# Design review of a minibinder against fmp46

The target was the putative mitochondrial redox protein fmp46 from Schizosaccharomyces pombe.

Target sequence: QTLVEQKLTEYMIAGEKTDNQMLHFKLQVETATPTLDQLNIMLSNIGKDKSDLLVAGATSIEDALTKYQHDNQLFRRPCLVDWDKGKVSPYSILLQTRDFSKLL

Starting binder sequence: NYKPGETVNITVFIDPDEFAAMIKDWSDEQYREMARRLAEEMKSPYVAQFLLQKLLKMYQQADDEGKEILAKLINFLFEELN

Predicted starting complex, target first:
């Protein structure tokens, strides 16, 4: 455990020494499902025709929010969100292609 | 798409223990193949920093069984990077 964390940290530090372009991530790994406000933003950005990619079985944004309030486990994980650009990257399609490297 | 000096605010909604459960019964060759694909993507320094941060945070948040499984994957990754 400590060795795993040490190795990951050492690799990140080595990579930072070459970073002259100053692109920084503020990354949060969230194990909880999104808040209603977050989900609304995500649904709006991904588009009404793609609501099923975020909430299983959803046919519209309103339907997604209704289903989610009833059962928040219908939210499909993993899902990556760039809050500044409004880019939502659901990974549920990757399971259909069996490319599990895309889940990370 | 990103400007120099910009902070990129990203949330990844992921359950590390669900991920670990999906891979817990993989063969060693399956772990190696996953590690090879990750190592190839890590040739980009930007992607490498993102992936390393994600793996660290997933590891720290996983329960004991998930940590063990994630550690196995991470160790195969470091073999590929070495």
């Amino acid at each position: 455990q400590t060795l795993v964390e040490q190795k990951l940290t050492e690799y990140m530090i080595a990579g930072e020494k070459t970073d002259n372009q100053m692109l920084h991530f503020k990354l949060q790994v969230e194990t909880a499902t999104p808040t209603l406000d977050q989900l609304n933003i995500m649904l709006s950005n991904i588009g009404k025709d793609k609501s099923d990619l975020l909430v299983a079985g959803a046919t519209s944004i309103e339907d997604a929010l209704t289903k989610y309030q009833h059962d928040n486990q219908l939210f499909r994980r993993p899902c990556l969100v760039d809050w500044d650009k409004g880019k939502v990257s659901p990974y549920s399609i990757l399971l259909q292609t069996r490319d599990f490297s895309k889940l990370l | 798409n990103y400007k120099p000096g910009e902070t990129v605010n990203i949330t990844v909604f992921i359950d590390p223990d669900e991920f670990a459960a999906m891979i817990k019964d993989w063969s060693d060759e399956q772990y190696r193949e996953m590690a090879r694909r990750l190592a190839e993507e890590m040739k980009s320094p930007y992607v490498a920093q993102f992936l390393l941060q994600k793996l660290l945070k997933m590891y720290q948040q996983a329960d004991d069984e998930g940590k063990e499984i994630l550690a196995k994957l991470i160790n195969f990754l470091f073999e590929e990077l070495n």

All structures and effects on binding described here were predicted by computation, not measured.

Round 1. Binder edit p.Val12Ala versus the starting design: predicted binding favored the variant, which became the incumbent. This strand position kept its backbone hydrogen bonds to target Gln28 and Glu30, while the smaller side chain lost contact with target Leu80. Nearby, binder Val8 gained packing against target Leu23, and binder Ile10 against target Asp82. The strand may have settled differently, but the local contacts did not explain the gain.

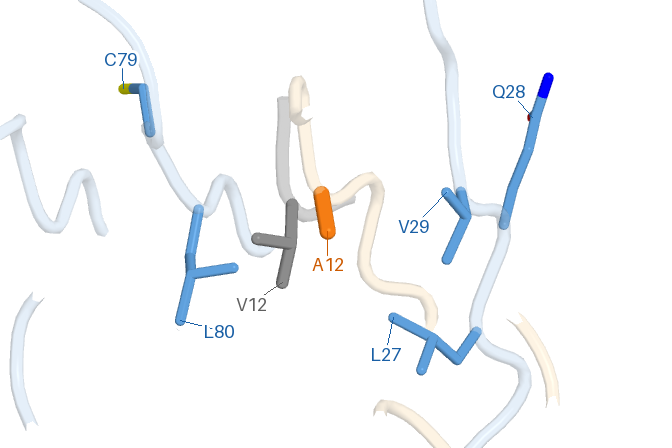
p.Val12Ala near target Gln28 and Leu80, with the old side chain gray, the new one orange and target residues blue. In every panel, a dashed line is a polar contact in that particular model; the text goes by what most predictions agree on, which may be fewer bonds.

Round 2. According to the model, p.Gln61Phe left binding essentially unaffected, and it was not kept. In the binder's third helix, glutamine had hydrogen-bonded to the backbone of target Val29. The ring could not make that bond but lay against target Val29 and Thr31, perhaps an even exchange.

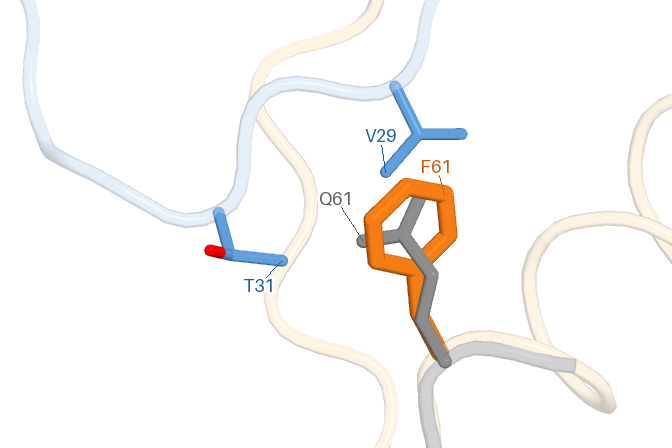
p.Gln61Phe beside target Val29 and Thr31.

Round 3. The predicted effect of p.Glu41Gln on binding was a slight improvement over the incumbent, and the edit was carried forward. The glutamate, in the binder's second helix, had sat near the negative charge of target Asp99. Glutamine, similar in size but neutral, plausibly relieved that repulsion, and it formed a hydrogen bond to target Ser101.

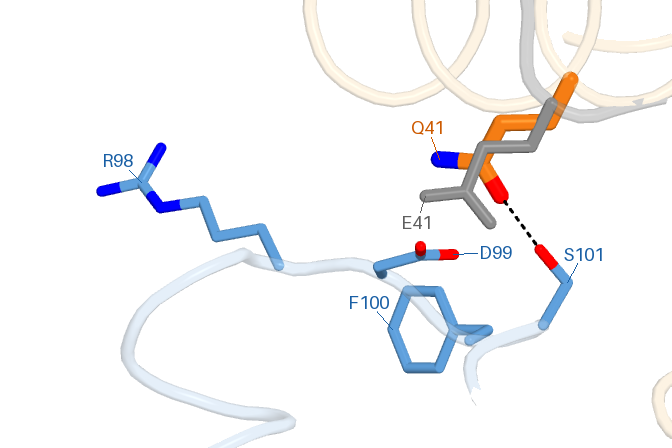
p.Glu41Gln with target Arg98, Asp99, Phe100 and Ser101.

Round 4. Relative to the incumbent, p.Lys54Ile seemed to leave modelled complex formation unchanged, and it was dropped. Both side chains reached from the third helix to target Leu27, suggesting that this contact relied on lysine's hydrocarbon stem and had no need of its charge.

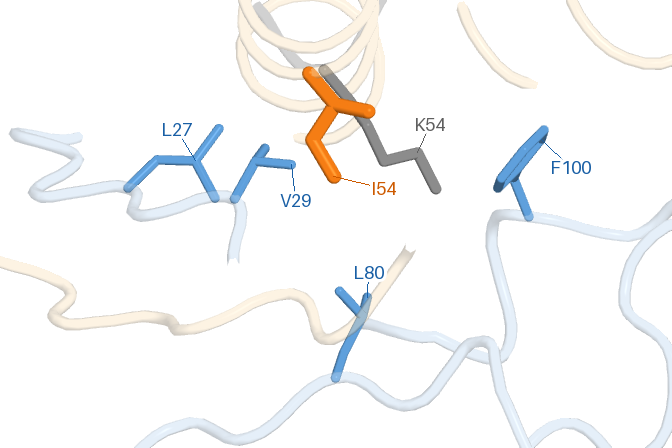
p.Lys54Ile among target Leu27, Val29, Leu80 and Phe100.

Round 5. The edit p.Glu6Asp probably made no difference to predicted binding, so the incumbent stayed. The shorter acid in this binder loop lost the salt bridge to target Lys85 but preserved the backbone hydrogen bond with target His24. The salt bridge appeared dispensable.

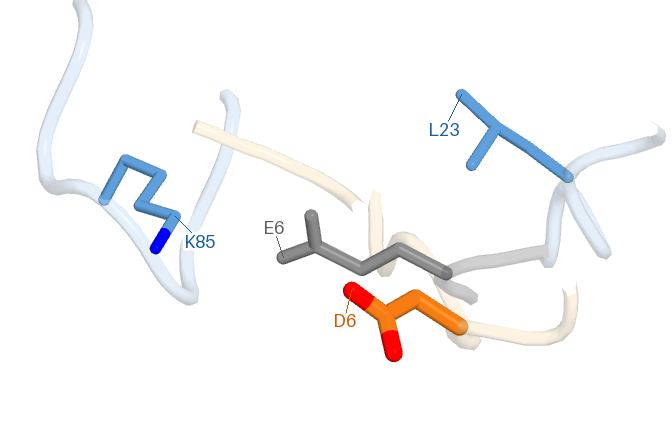
p.Glu6Asp near target Leu23 and Lys85.

Round 6. Against the incumbent, p.Arg37Lys was a tie in computed binding and was not adopted. Arginine in the binder's second helix had been close to the similarly charged target Arg98, whereas lysine only grazed target Thr97. Losing this pairing of like charges brought no evident benefit.

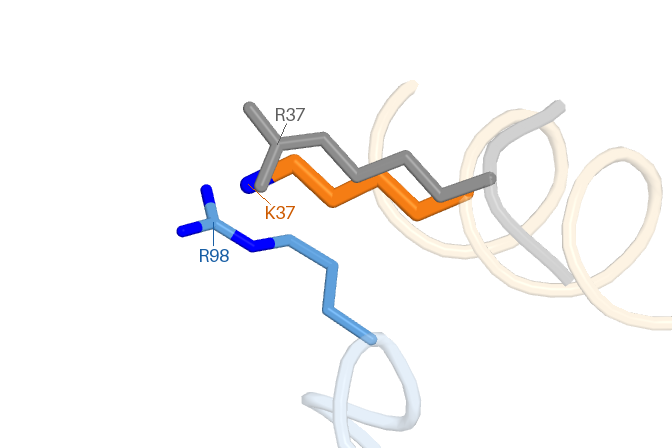
p.Arg37Lys beside target Arg98.

Round 7. In the model, p.Tyr2Asn left binding about the same, and the incumbent stood. Tyrosine in the binder's N-terminal loop had rested against target Leu23, Asp82 and Lys85 and hydrogen-bonded to that aspartate. Asparagine merely brushed target Lys85, and binder Glu6 lost its bonds to target His24 and Lys85. Either the loop contributed little, or new contacts along the binder's strand compensated.

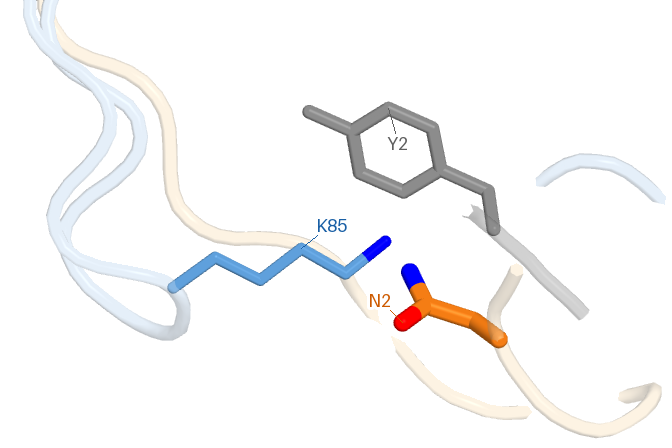
p.Tyr2Asn near target Lys85, with the old binder superimposed on the new pose.

Round 8. The effect of p.Phe13Lys, judged against the incumbent, was a large reduction in predicted binding, and it was rejected. At the end of the binder's strand, phenylalanine had nestled among target Glu30, Thr33, Pro34, Met42, Phe75, Val81 and Trp83, its backbone bonded to target Cys79. The variant could not be placed reliably on the target, so its contacts were uncertain. A flexible, charged side chain was presumably a poor substitute for a ring in this largely hydrophobic pocket.

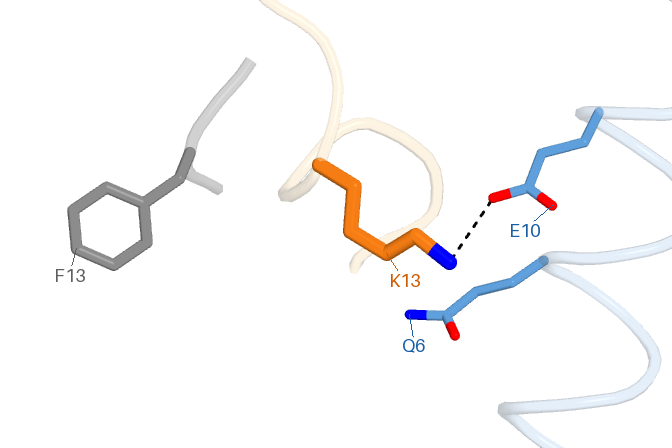
p.Phe13Lys with target Gln6 and Glu10, the old binder overlaid on the new pose.

Round 9. Relative to the incumbent, p.Asn1Ser/p.Glu6Asp/p.Ala12Val/p.Lys54Leu seemed to favor complex formation in the model, and all four edits were carried forward. Binder Ser1 lacked the earlier hydrogen bond to target Lys85, and binder Asp6 again gave up the salt bridge. Binder Val12 regained target Leu80, undoing round 1, while position 54 switched partners from target Leu27 to target Leu94. Better hydrophobic packing was a plausible cause, but no single edit could be credited: alanine had earlier beaten valine at position 12, and isoleucine at 54 had only tied.

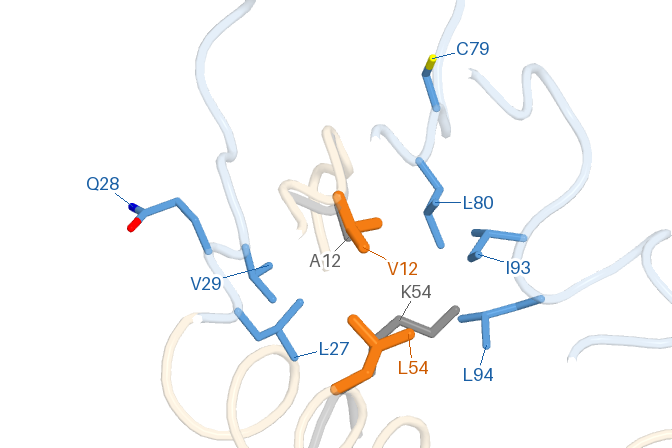
p.Ala12Val/p.Lys54Leu among target Leu27, Leu80, Ile93 and Leu94.

Round 10. The combination p.Tyr2Asn/p.Thr7Val/p.Val12Ala/p.Tyr46Arg probably made no difference to computed binding, and none of it was kept. Binder Asn2 retained only target Leu23, binder Val7 met target Lys26 as threonine had, and binder Ala12 again lost target Leu80. Binder Arg46, in the third helix, added packing on target Phe25 and Leu104 and a hydrogen bond to the latter's backbone. Gains and losses may have cancelled.

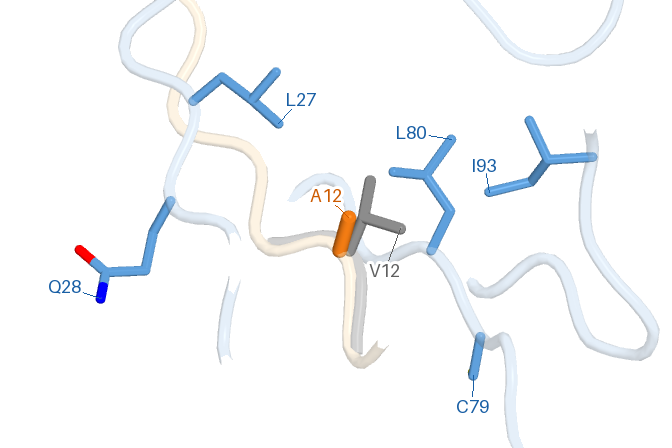
p.Val12Ala near target Leu27, Gln28, Cys79, Leu80 and Ile93.

Round 11. For predicted binding, p.Asn9Tyr versus the incumbent ended level, and asparagine stayed. Tyrosine gave up the side-chain hydrogen bond to target Asp84 but kept the backbone bonds to target Trp83 and Asp84. This strand position appeared to work mainly through its backbone.

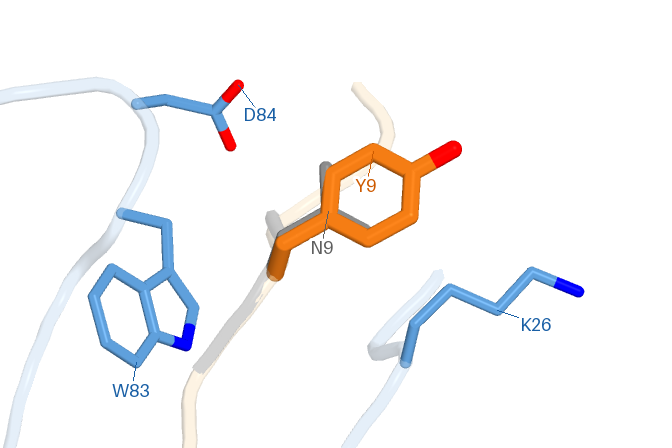
p.Asn9Tyr with target Lys26, Trp83 and Asp84.

Round 12. According to the model, p.Pro4Ser had no appreciable effect on binding, and it was set aside. Proline had touched target Gln21, whereas serine found no consistent partner, and binder Tyr2 lost its hydrogen bond to target Asp82. As in round 7, the design tolerated fewer contacts from its N-terminal loop.

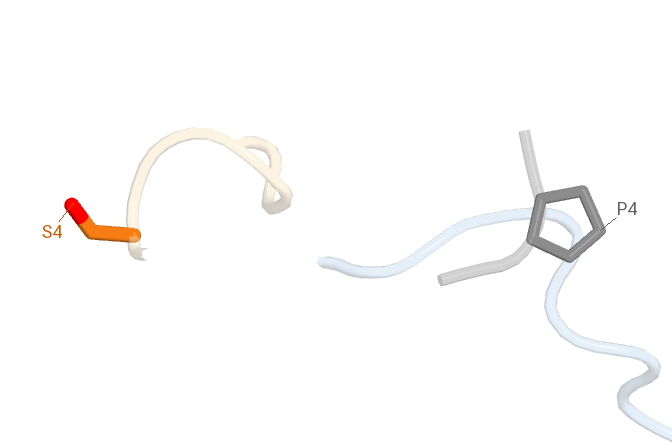
p.Pro4Ser, with the old binder superimposed on the new pose and no target residue near enough to draw.

Round 13. The computed effect of p.Gln61Arg on binding was neutral, leaving the incumbent in place. Arginine maintained the hydrogen bond to the backbone of target Val29 but no longer packed against that residue. Together with round 2, this suggested a permissive position on the third helix.

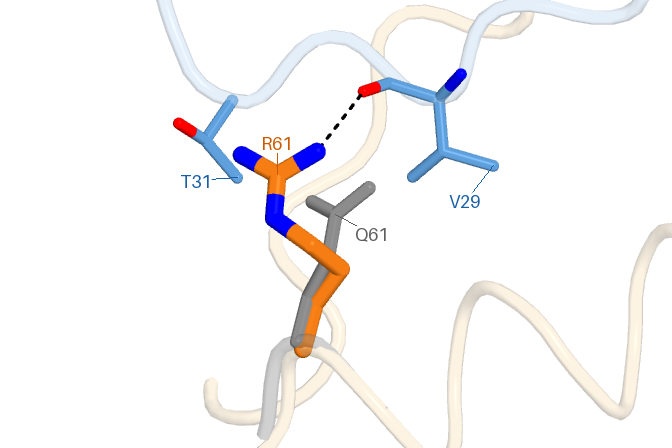
p.Gln61Arg beside target Val29 and Thr31.

Round 14. Compared with the incumbent, p.Gly5Tyr seemed neither to favor nor to hinder predicted complex formation, and glycine was retained. The binder's loop exchanged a backbone hydrogen bond with target Met22 for packing and a hydrogen bond with target Gln21, while binder Tyr2 lost contacts. The ring apparently rearranged the loop's contacts without net benefit.

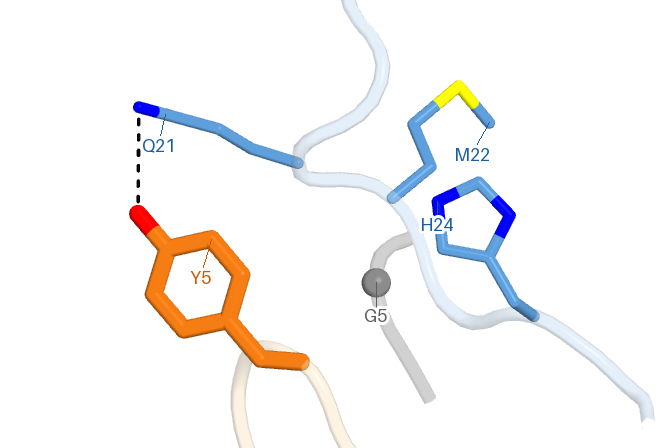
p.Gly5Tyr with target Gln21, Met22 and His24.

Round 15. The set p.Pro45Arg/p.Leu56Asn/p.Lys57Phe/p.Phe78Trp was predicted to impair binding severely, and it was discarded. In the third helix, binder Arg45 made fuller contact with target Asp19, but binder Asn56 lost target Glu5 and binder Phe57 lost target Leu27. In the fourth helix, binder Trp78 kept target Lys7 and Tyr11 but lost target Leu8. That target leucine was thus left without the aromatic ring and facing a polar asparagine in place of leucine. Disrupted packing on the target's helix was a reasonable explanation, although none of these edits was tested alone.

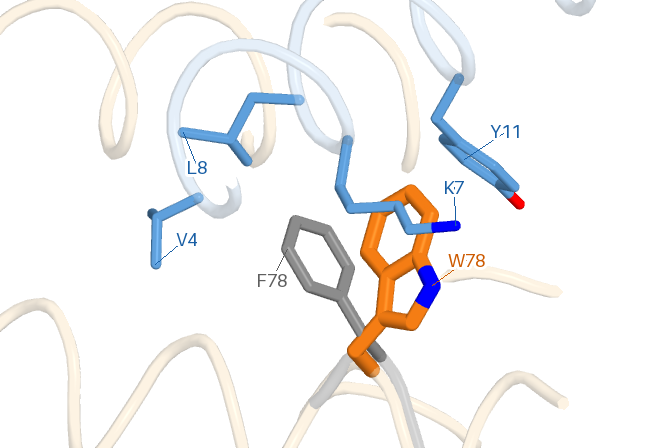
p.Phe78Trp among target Val4, Lys7, Leu8 and Tyr11.

Round 16. The reversal p.Asp6Glu tied with the incumbent in modelled binding, so aspartate remained. Both residues made the backbone hydrogen bond with target His24, and glutamate did not recover its former salt bridge. This agreed with round 5 and made binder Asp6 an unlikely source of the gain in round 9.

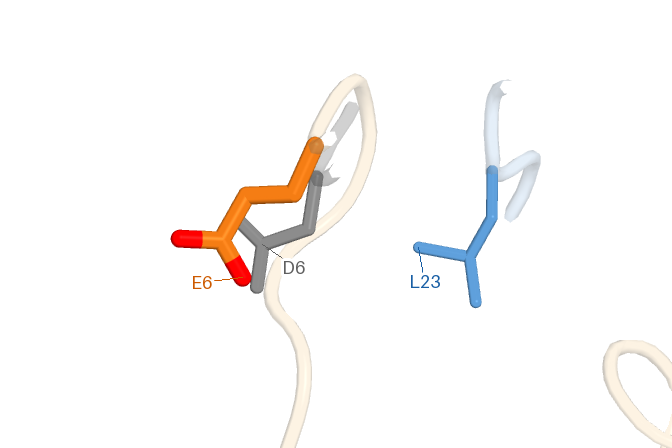
p.Asp6Glu near target Leu23.

Round 17. According to the model, p.Thr11Met/p.Phe13Tyr/p.Gln41Asp/p.Lys57Val decreased binding, and the incumbent held. Binder Met11 reached target Glu30 but lost threonine's hydrogen bond to target Trp83, from which binder Asn9 also disengaged. Binder Tyr13 kept the pocket contacts and added a hydrogen bond to target Gln38. Binder Asp41 bonded to target Thr97 but lost target Phe100, and binder Val57 lost target Leu27. Looser strand pairing, the return of an acid at 41 or the shorter side chain at 57 could each have contributed, and a cost from the new hydroxyl could not be excluded.

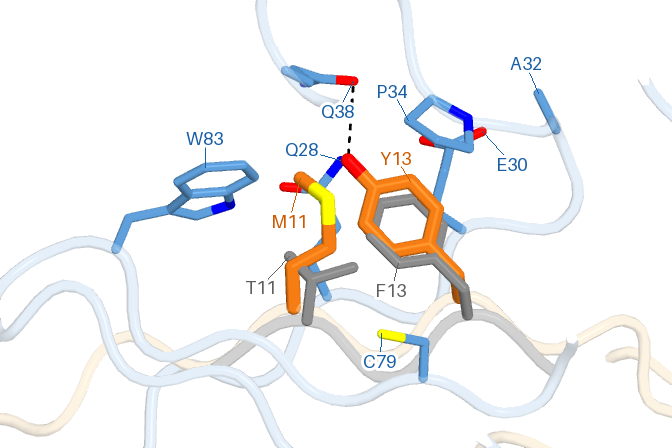
p.Thr11Met/p.Phe13Tyr with target Gln28, Glu30, Pro34, Gln38 and Trp83.

Round 18. The effect of p.Val47Leu, judged against the incumbent, was a slight reduction in expected binding, and valine stayed. Leucine, in the binder's third helix, kept contact with target Phe100 and Ser101 and added target Leu104. Elsewhere, binder Tyr2 lost target Leu104 and binder Phe19 lost target Leu95. The extra bulk may have displaced other packing, though the contacts gave no clear answer.

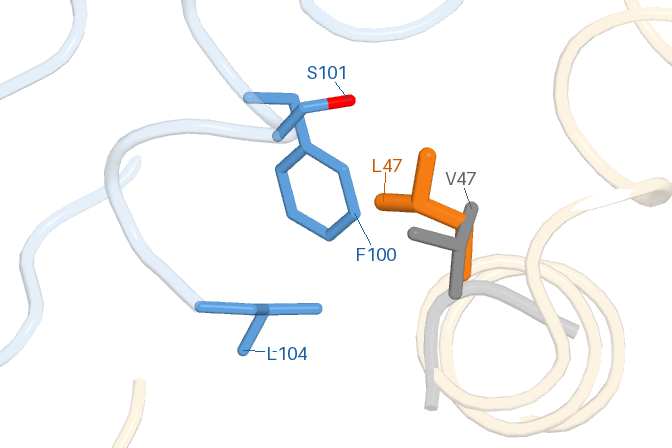
p.Val47Leu beside target Phe100, Ser101 and Leu104.

Round 19. Relative to the incumbent, p.Glu18Gln seemed to leave predicted complex formation unaffected, and it was not adopted. Glutamate in the binder's first helix had formed a salt bridge with target Arg77, which the neutral amide scarcely reached. This charge pair apparently added little, perhaps because water competed for both partners.

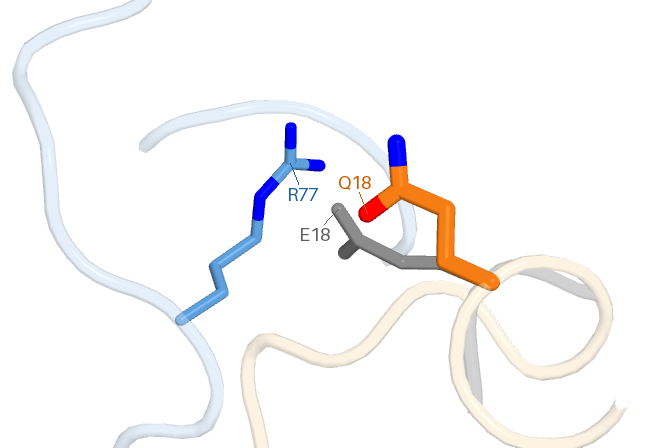
p.Glu18Gln beside target Arg77.

The best design overall came from round 9 and differed from the start by p.Asn1Ser/p.Glu6Asp/p.Glu41Gln/p.Lys54Leu. Its predicted binding was far better than that of the starting design, and its interface was modelled with confidence.

Final binder sequence: SYKPGDTVNITVFIDPDEFAAMIKDWSDEQYREMARRLAEQMKSPYVAQFLLQLLLKMYQQADDEGKEILAKLINFLFEELN

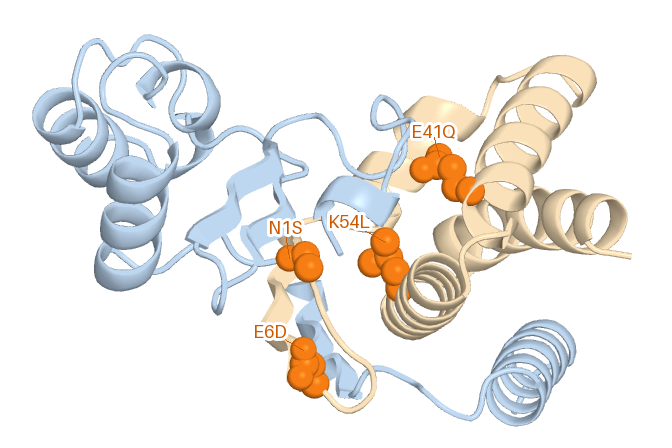
The final complex, with the target pale blue, the binder pale orange and side chains that differ from the start as orange spheres.

The predictions favored a binder whose strand, around positions 8 to 13, made backbone hydrogen bonds with two target segments, His24 to Glu30 and Cys79 to Asp84. The clearest side-chain preference was for binder Phe13 in the pocket lined by target Pro34, Met42, Phe75, Val81 and Trp83. Small hydrophobic residues suited binder position 12, with no consistent winner between alanine and valine.

Around the strand, the favored design placed binder Leu56 and Phe78 against target Leu8, and the long side chain of binder Lys57 across target Leu27 and Val29. Hydrophobic binder residues Phe19, Met34, Leu54 and Met58 gathered around target Leu94. Support for these positions came only from modelled contacts or combined edits, whereas single edits showed slight preferences for neutral glutamine over glutamate at binder position 41 and valine over leucine at 47.

The predictions argued most directly against lysine at binder position 13, and more tentatively against a polar residue at 56, a larger ring at 78, or losing the contact between position 57 and target Leu27. They gave little reason to pursue the salt bridges at binder positions 6 and 18, or further side-chain contacts from position 61 and the N-terminal loop.